Researcher: This site on thioredoxin domain-containing protein 17 mixes greasy side chains with acidic ones and polar backbone, across strand, helix and loop. How does a nanobody cover the nonpolar parts without stranding polar groups away from water?

The target is: MVIEHNVKGYDEFKTLVGELEQSEKPIFVLFSGGKDENGESWCPYCVTAEPVVHDALSKAPENAHFIHVDVGERSYWKDVNNPFRKDPKTHLVWVPTLLRWNTQKRVDSDRCSKKDLVEMVFEDDE

The starting nanobody, numbered sequentially rather than by an antibody scheme, is: QVQLVESGGGLVQPRGSLRLSCAASGFTKRPVYASWYRQAPGKEREMVSTISLFGGTPNYSDSVKGRFTISRDNAKNTVYLHMNSLKPEDTAVYYCNALVGGKDPWGQGTQVTVSS

Predicted starting complex, target first:
Amino acid sequence: MVIEHNVKGYDEFKTLVGELEQSEKPIFVLFSGGKDENGESWCPYCVTAEPVVHDALSKAPENAHFIHVDVGERSYWKDVNNPFRKDPKTHLVWVPTLLRWNTQKRVDSDRCSKKDLVEMVFEDDE
Amino acid sequence: QVQLVESGGGLVQPRGSLRLSCAASGFTKRPVYASWYRQAPGKEREMVSTISLFGGTPNYSDSVKGRFTISRDNAKNTVYLHMNSLKPEDTAVYYCNALVGGKDPWGQGTQVTVSS
């Protein structure tokens, strides 16, 4: 069973992940395009990816953390200077992006709708 | 020094209800998440429910889904477990656990007994 967190924007994400890093439990992050007040997303690939990623949470280690990050509005995301793109630990090019924090394991874009690829991010390997 | 103190346990009839409270003392950083665990005699401690300070859907073990609700009062720095439709198999010592400032403190537990 994973512990699910929802954050909006870069500052909230950095605060949360900074606290979670202290616990040594695995941290998984899905960066997703923002939703308006009616719940409608500007990011079609994110809409397709979110159910696939949530179904795959059962493959994550017990008591791992899963953070869903709303990266904000489309105009903010398209700004190449936004902190999600500039942070060397995220270095985002696409939303959606699913990654295991502090590792090289990530998938992005339409690959976040590929069940086998998403499950590989959650699964431990040697 | 951070301490977690559980309260609200007791003896209750089947199908009854109880509300457990987990209060943090010592006024440390707020928890990132809080969990309820329980341990019945002769069994290992098992997770019951977890809630994130940062939102998200609370988690419940299959054995309590639909009957128990976890909630949080940030102003009181307190987490609650609302237990409804109690069964004899819910009899256990209930513990709260939290992540606070990189530490995983546990409370001392509160006994819940559901008569058979």
């Amino acid at each position: 069973m994973v512990i699910e967190h929802n954050v909006k924007g870069y500052d909230e994400f950095k605060t949360l992940v900074g606290e979670l890093e202290q616990s040594e439990k695995p941290i998984f992050v899905l960066f997703s395009g923002g939703k308006d007040e009616n719940g409608e997303s500007w990011c079609p690939y994110c809409v397709t990816a979110e159910p696939v990623v949530h179904d795959a949470l059962s493959k994550a280690p017990e008591n791992a953390h899963f953070i869903h990050v709303d990266v904000g509005e489309r105009s903010y995301w398209k700004d190449v200077n936004n902190p999600f793109r500039k942070d060397p630990k995220t270095h985002l090019v696409w939303v959606p992006t699913l990654l295991r924090w502090n590792t090289q394991k990530r998938v992005d874009s339409d690959r976040c709708s590929k069940k086998d690829l998403v499950e590989m991010v959650f699964e431990d390997d040697e | 020094q951070v301490q977690l103190v559980e309260s609200g346990g007791g003896l209750v009839q089947p199908r009854g209800s109880l509300r457990l409270s987990c209060a943090a003392s010592g006024f440390t950083k707020r928890p990132v998440y809080a969990s309820w665990y329980r341990q019945a005699p002769g069994k290992e401690r098992e997770m019951v429910s977890t809630i994130s300070l940062f939102g998200g859907t609370p988690n419940y073990s299959d054995s309590v889904k639909g009957r128990f609700t976890i909630s949080r009062d940030n102003a009181k720095n307190t987490v609650y477990l609302h237990m409804n439709s109690l069964k004899p198999e819910d009899t256990a010592v209930y513990y709260c656990n939290a992540l606070v400032g990189g530490k995983d403190p546990w409370g001392q537990g509160t006994q819940v007994t559901v008569s058979s």

Modeller: Every structure here is modelled, and every binding outcome is a prediction drawn from those models, not a measurement. Initially, the binder's CDR1 pairs K29 with target E19 in a salt bridge, sets V32 against E19 and L20, and rests Y33 on I3 and H65. Framework M47 meets target M1, while CDR2 runs along the target's N-terminal stretch and reaches the helix.

Researcher: What does N59D do in CDR2?

Modeller: It is predicted to diminish binding. Binder N59 lies against target M1 and hydrogen-bonds to the V2 backbone, whereas the aspartate design has no reliable placement. Losing the amide donor, or bringing negative charge near target E4, may be responsible. The starting design remains the baseline.

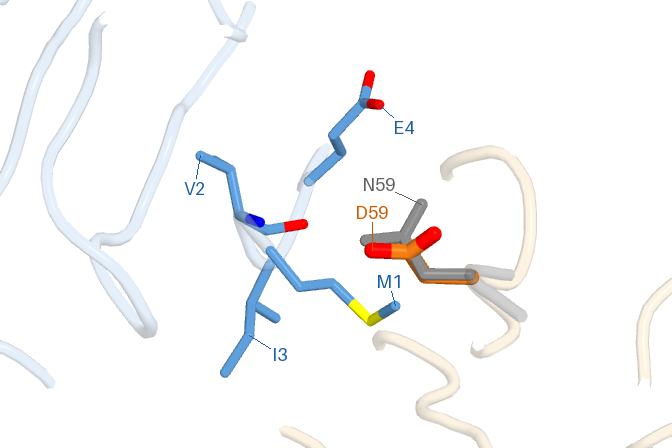
N59D beside target M1, V2, I3 and E4, with the old side chain gray, the new one orange and target residues blue. Each close-up shows one of several predicted models, with close polar atoms joined by dashes; only those that persist from model to model count as bonds in the text.

Researcher: And R30P in CDR1?

Modeller: This is predicted to boost binding, and it becomes the baseline. Neither side chain holds a steady target contact. Elsewhere, binder Y33 gains target L20, Y37 hydrogen-bonds to target N63 and M47 leans on N63, although F54 leaves target E12. Proline restricts the backbone, so it may favor a better-fitting loop shape.

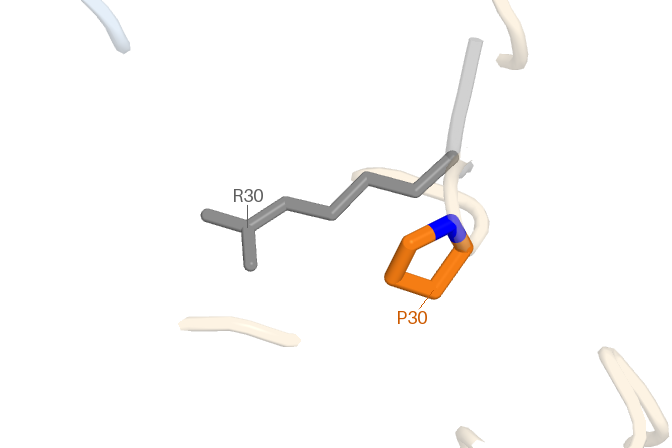
R30P, with no target residue near enough to draw.

Researcher: What about S35K in CDR1 with G101Y in CDR3?

Modeller: Predicted binding is about the same, so neither is kept. Binder S35 grazes target I3, while lysine lies against it and hydrogen-bonds to N63. Tyrosine loses glycine's faint touch on target E19. Binder M47 and T50 gain target E62 and M1 respectively, but L99 loses target L20. The gains and losses may cancel.

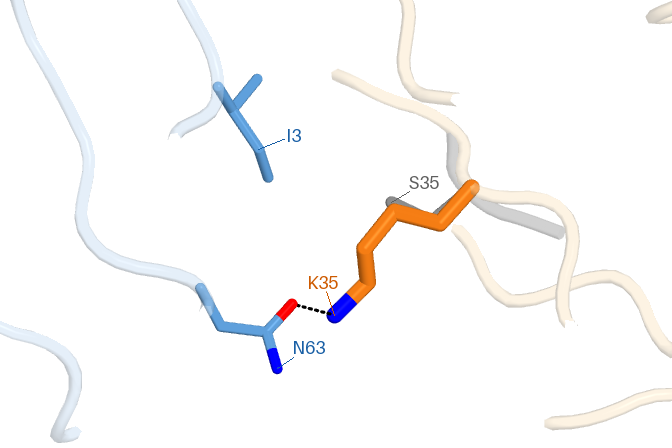
S35K with target I3 and N63.

Researcher: How does S52G in CDR2 fare with G102A in CDR3?

Modeller: The pair is predicted to diminish binding greatly. Binder S52 nestles against target H5 and hydrogen-bonds to it, while G102 only skims target E19 and Q22. The new design finds no convincing pose. Losing the serine hydroxyl is a plausible cause, but the changes aren't separated.

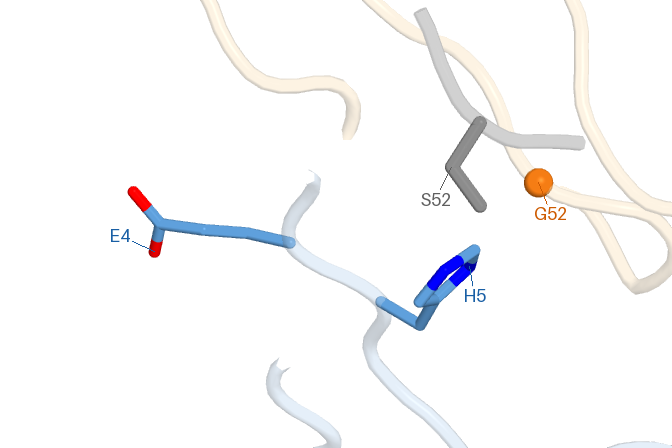
S52G with target E4 and H5.

Researcher: What follows from D104S in CDR3?

Modeller: Predicted binding holds roughly level, and the baseline stands. Neither residue steadily engages the target. Binder Y33 picks up target H5 and T50 picks up target M1, but Y37 loses its hydrogen bond to target N63.

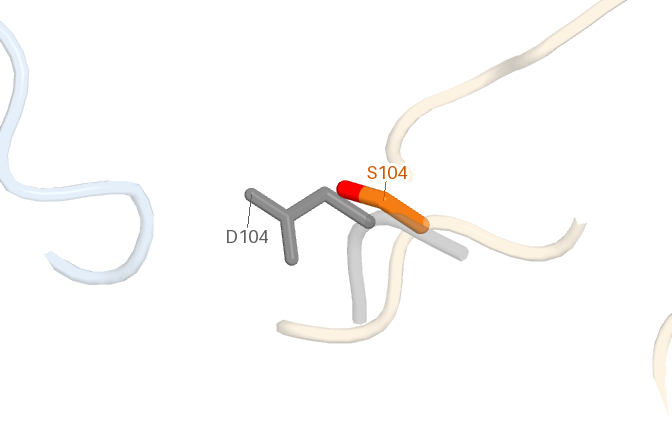
D104S, with no target residue within drawing range.

Researcher: Suppose CDR2 takes T50W and G56A.

Modeller: Binding is predicted to diminish sharply. Binder T50 sits against target I3, and G56 brushes target E4 and N6. With both changed, the complex is too uncertain to read. Tryptophan may be too bulky here, though alanine could contribute.

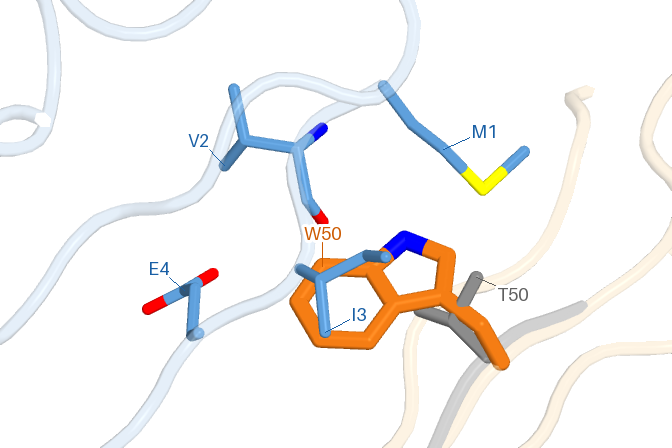
T50W laid onto the earlier design's pose, with target M1, V2, I3 and E4.

Researcher: And N59Y with G101R?

Modeller: Together they are predicted to diminish binding severely. In the baseline, binder N59 hydrogen-bonds to target E4 as well as the V2 backbone, and G101 just reaches target E19. No dependable pose emerges afterward. Tyrosine probably cannot reproduce the small amide's geometry, but arginine's share is unknown.

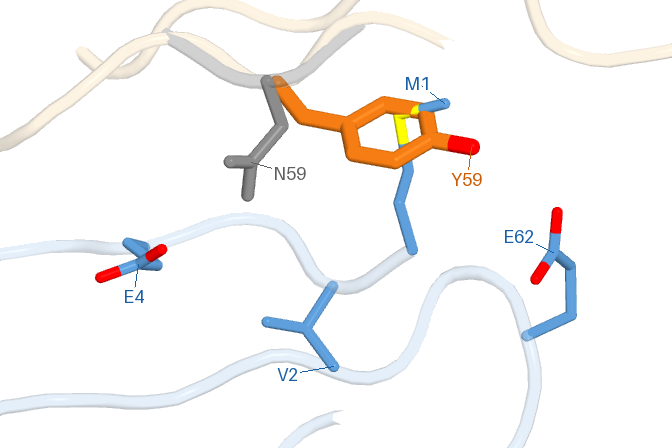
N59Y overlaid on the earlier pose, with target M1, V2, E4 and E62.

Researcher: What about Y33L in CDR1 with L99V in CDR3?

Modeller: The prediction is greatly diminished binding. Binder Y33 spans target I3, L20 and H65, and binder L99 covers target E19 and L20. The design cannot be placed with confidence. Both replacements are smaller, so they may leave the nonpolar surface around target L20 poorly covered.

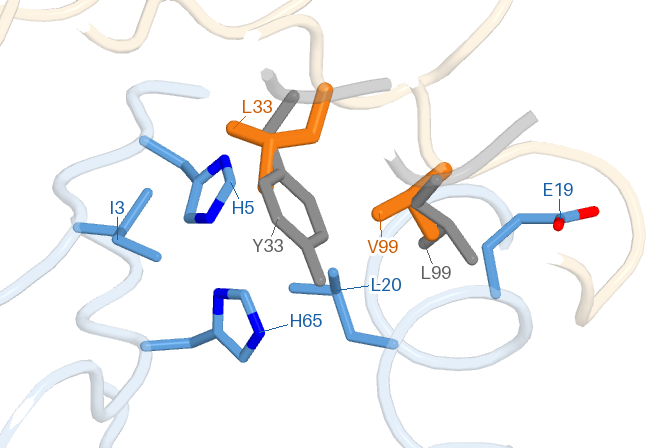
Y33L and L99V with target I3, H5, E19, L20 and H65.

Researcher: How do G55N and N59I fare in CDR2?

Modeller: They are predicted to diminish binding steeply, leaving no trustworthy pose. Binder G55 lightly touches target E4, H5 and N6, where a side chain might crowd the strand. Isoleucine also lacks the amide that N59 offers target V2 and E4. Either change could be responsible.

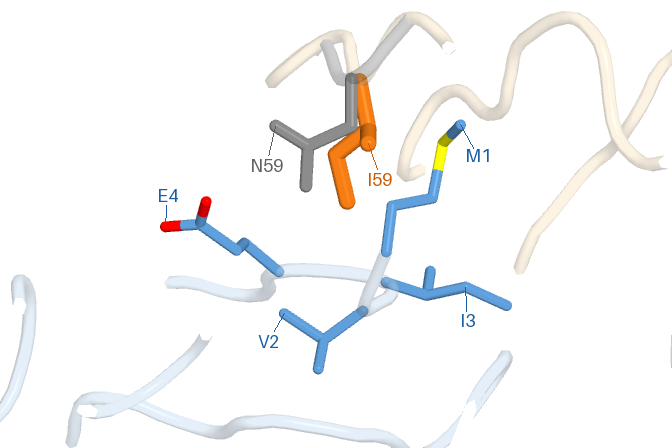
N59I placed on the earlier pose, with target M1, V2, I3 and E4.

Researcher: And F54L with N59A, in the same loop?

Modeller: This design is predicted to diminish binding greatly and has no settled orientation. Binder F54 lies on target V7 and L16 and shares a backbone hydrogen bond with N6. Leucine keeps the greasiness but loses the broad ring, while alanine removes N59's amide. Both losses may matter.

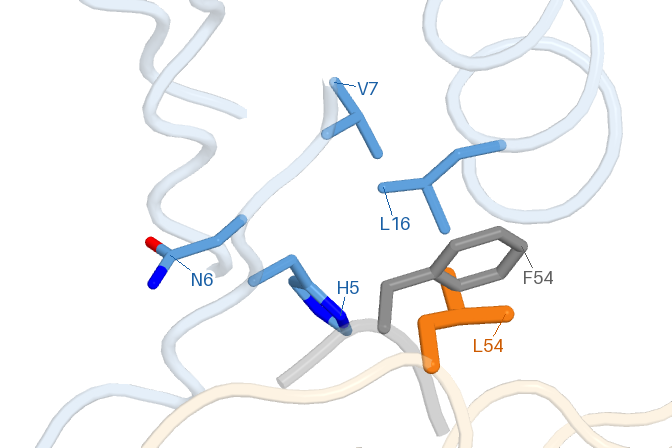
F54L superimposed on the earlier pose, with target H5, N6, V7 and L16.

Researcher: What does T50L do alone?

Modeller: It is predicted to diminish binding drastically. Threonine's contact with target I3 gives way to an unresolved complex, even though leucine ordinarily suits a greasy partner. Taken with the tryptophan design, this suggests limited room, or a need for threonine's branching or hydroxyl.

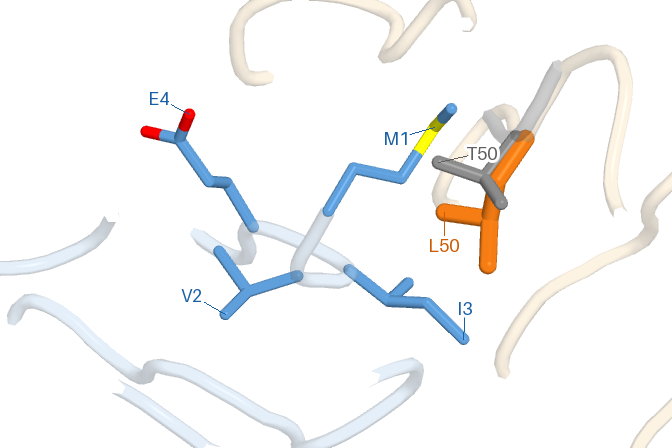
T50L laid onto the earlier pose, with target M1, V2, I3 and E4.

Researcher: And V32H in CDR1?

Modeller: Binding is predicted to diminish. Histidine keeps valine's contact with target E19 and adds a hydrogen bond to it, and binder D104 gains one to target S23. These contacts don't explain the decline. Stripping water from the polar ring might cost more than its bond repays.

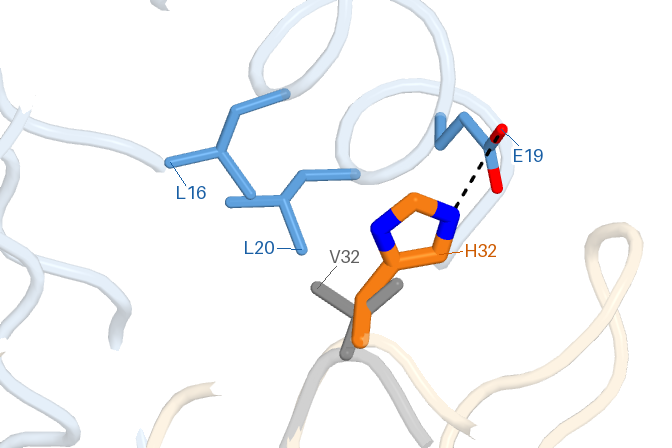
V32H with target L16, E19 and L20.

Researcher: What if F54L comes with L99F?

Modeller: That is predicted to diminish binding heavily. Binder F54 covers target V7 and L16, and binder L99 covers E19 and L20, but their replacements yield no credible pose. Both positions stay hydrophobic, so shape seems to matter at one or both.

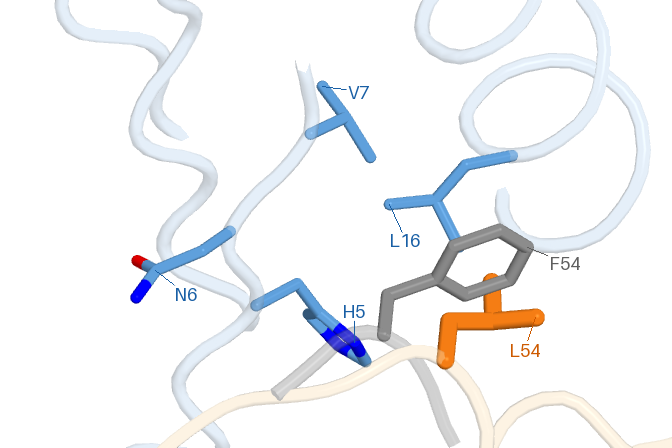
F54L set on the earlier pose, with target H5, N6, V7 and L16.

Researcher: How about V32L with Y33L?

Modeller: Sharply diminished binding is predicted, so the baseline still carries only R30P. Binder V32 touches target E19, and Y33 bridges target I3, L20 and H65. Where the leucines would sit is uncertain. Both designs containing Y33L fare badly, which points to the aromatic side chain without isolating it.

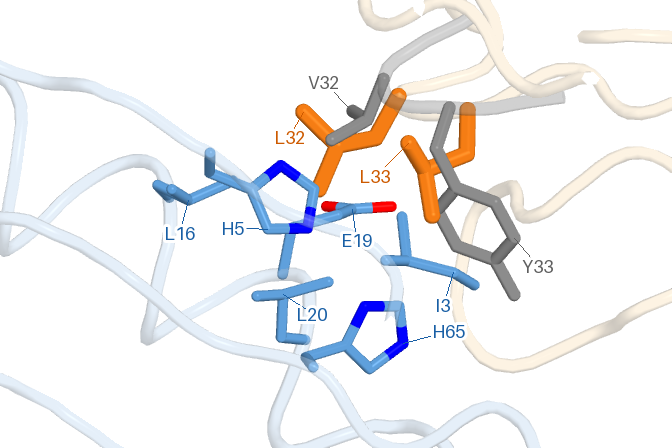
Y33L and V32L with target I3, H5, L16, E19, L20 and H65.

Researcher: What comes of P58T in CDR2 with V100A in CDR3?

Modeller: They are predicted to boost binding, and both join the baseline. Binder position 58 has no steady contact either way, and A100 merely grazes target E19, where valine had no lasting contact. Elsewhere, binder V32, Y33 and F54 gain target L16, H5 and E12 respectively, while F54 loses its backbone bond to N6. The loops may be settling differently, though neither change can be credited alone.

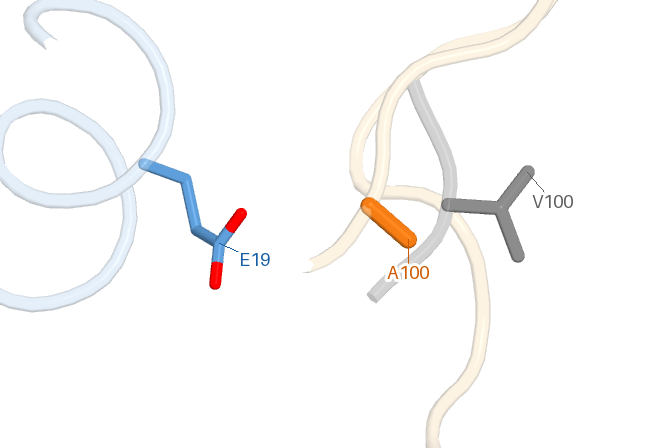
V100A with target E19.

Researcher: And L99M with D104N in CDR3?

Modeller: A boost in binding is predicted, and both are kept. Binder L99 touches only target L20 in the baseline, whereas methionine also reaches Q22 and S23. Its flexible, unbranched chain may follow the helix end better than leucine, valine or phenylalanine. Binder position 104 still lacks steady contact, but a contribution from asparagine can't be excluded.

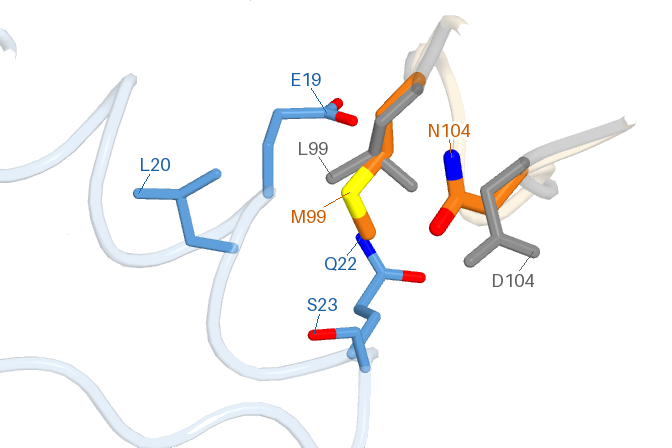
L99M and D104N with target E19, L20, Q22 and S23.

Researcher: Which design is best overall?

Modeller: The one carrying R30P, P58T, L99M, V100A and D104N. Together these are predicted to boost binding greatly over the start, with a confidently modelled interface.

Its sequence is: QVQLVESGGGLVQPRGSLRLSCAASGFTKPPVYASWYRQAPGKEREMVSTISLFGGTTNYSDSVKGRFTISRDNAKNTVYLHMNSLKPEDTAVYYCNAMAGGKNPWGQGTQVTVSS

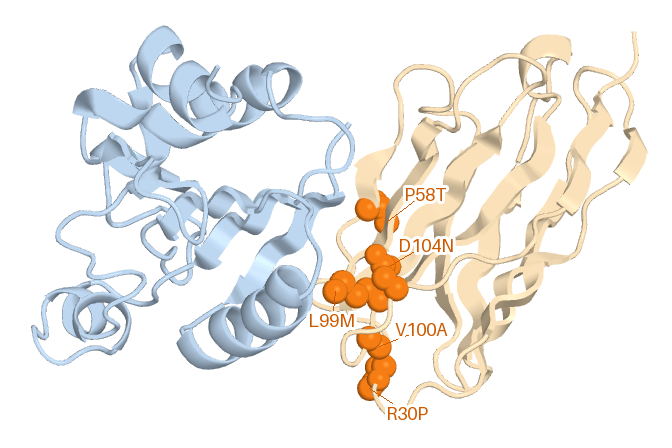
The whole final complex, with the target pale blue, the binder pale orange and side chains that differ from the start as orange spheres.

Researcher: So what does this target want from a binder?

Modeller: Along the target's N-terminal stretch, the predictions favor compact, polar binder residues: T50 against I3, S52 hydrogen-bonding to H5, T57 to N6, and N59 to E4 and the V2 backbone. Binder M47 covers target M1, I3 and N63. Aromatics appear to suit the broader surfaces, with binder Y33 across target I3, H5, L20 and H65, and binder F54 across V7, E12, T15 and L16.

At the helix, they favor binder K29's positive charge and G101's backbone facing target E19, a small hydrophobic V32 against L16 and E19, and a flexible M99 over L20, Q22 and S23. Proline at binder position 30 seems to help indirectly.

They disfavor bulk at binder position 50, aspartate at 59 and histidine at 32. With less certainty, because the changes come in pairs, they also disfavor other replacements for N59, removing the hydroxyl at 52, and trading the rings at 33 or 54 for leucine.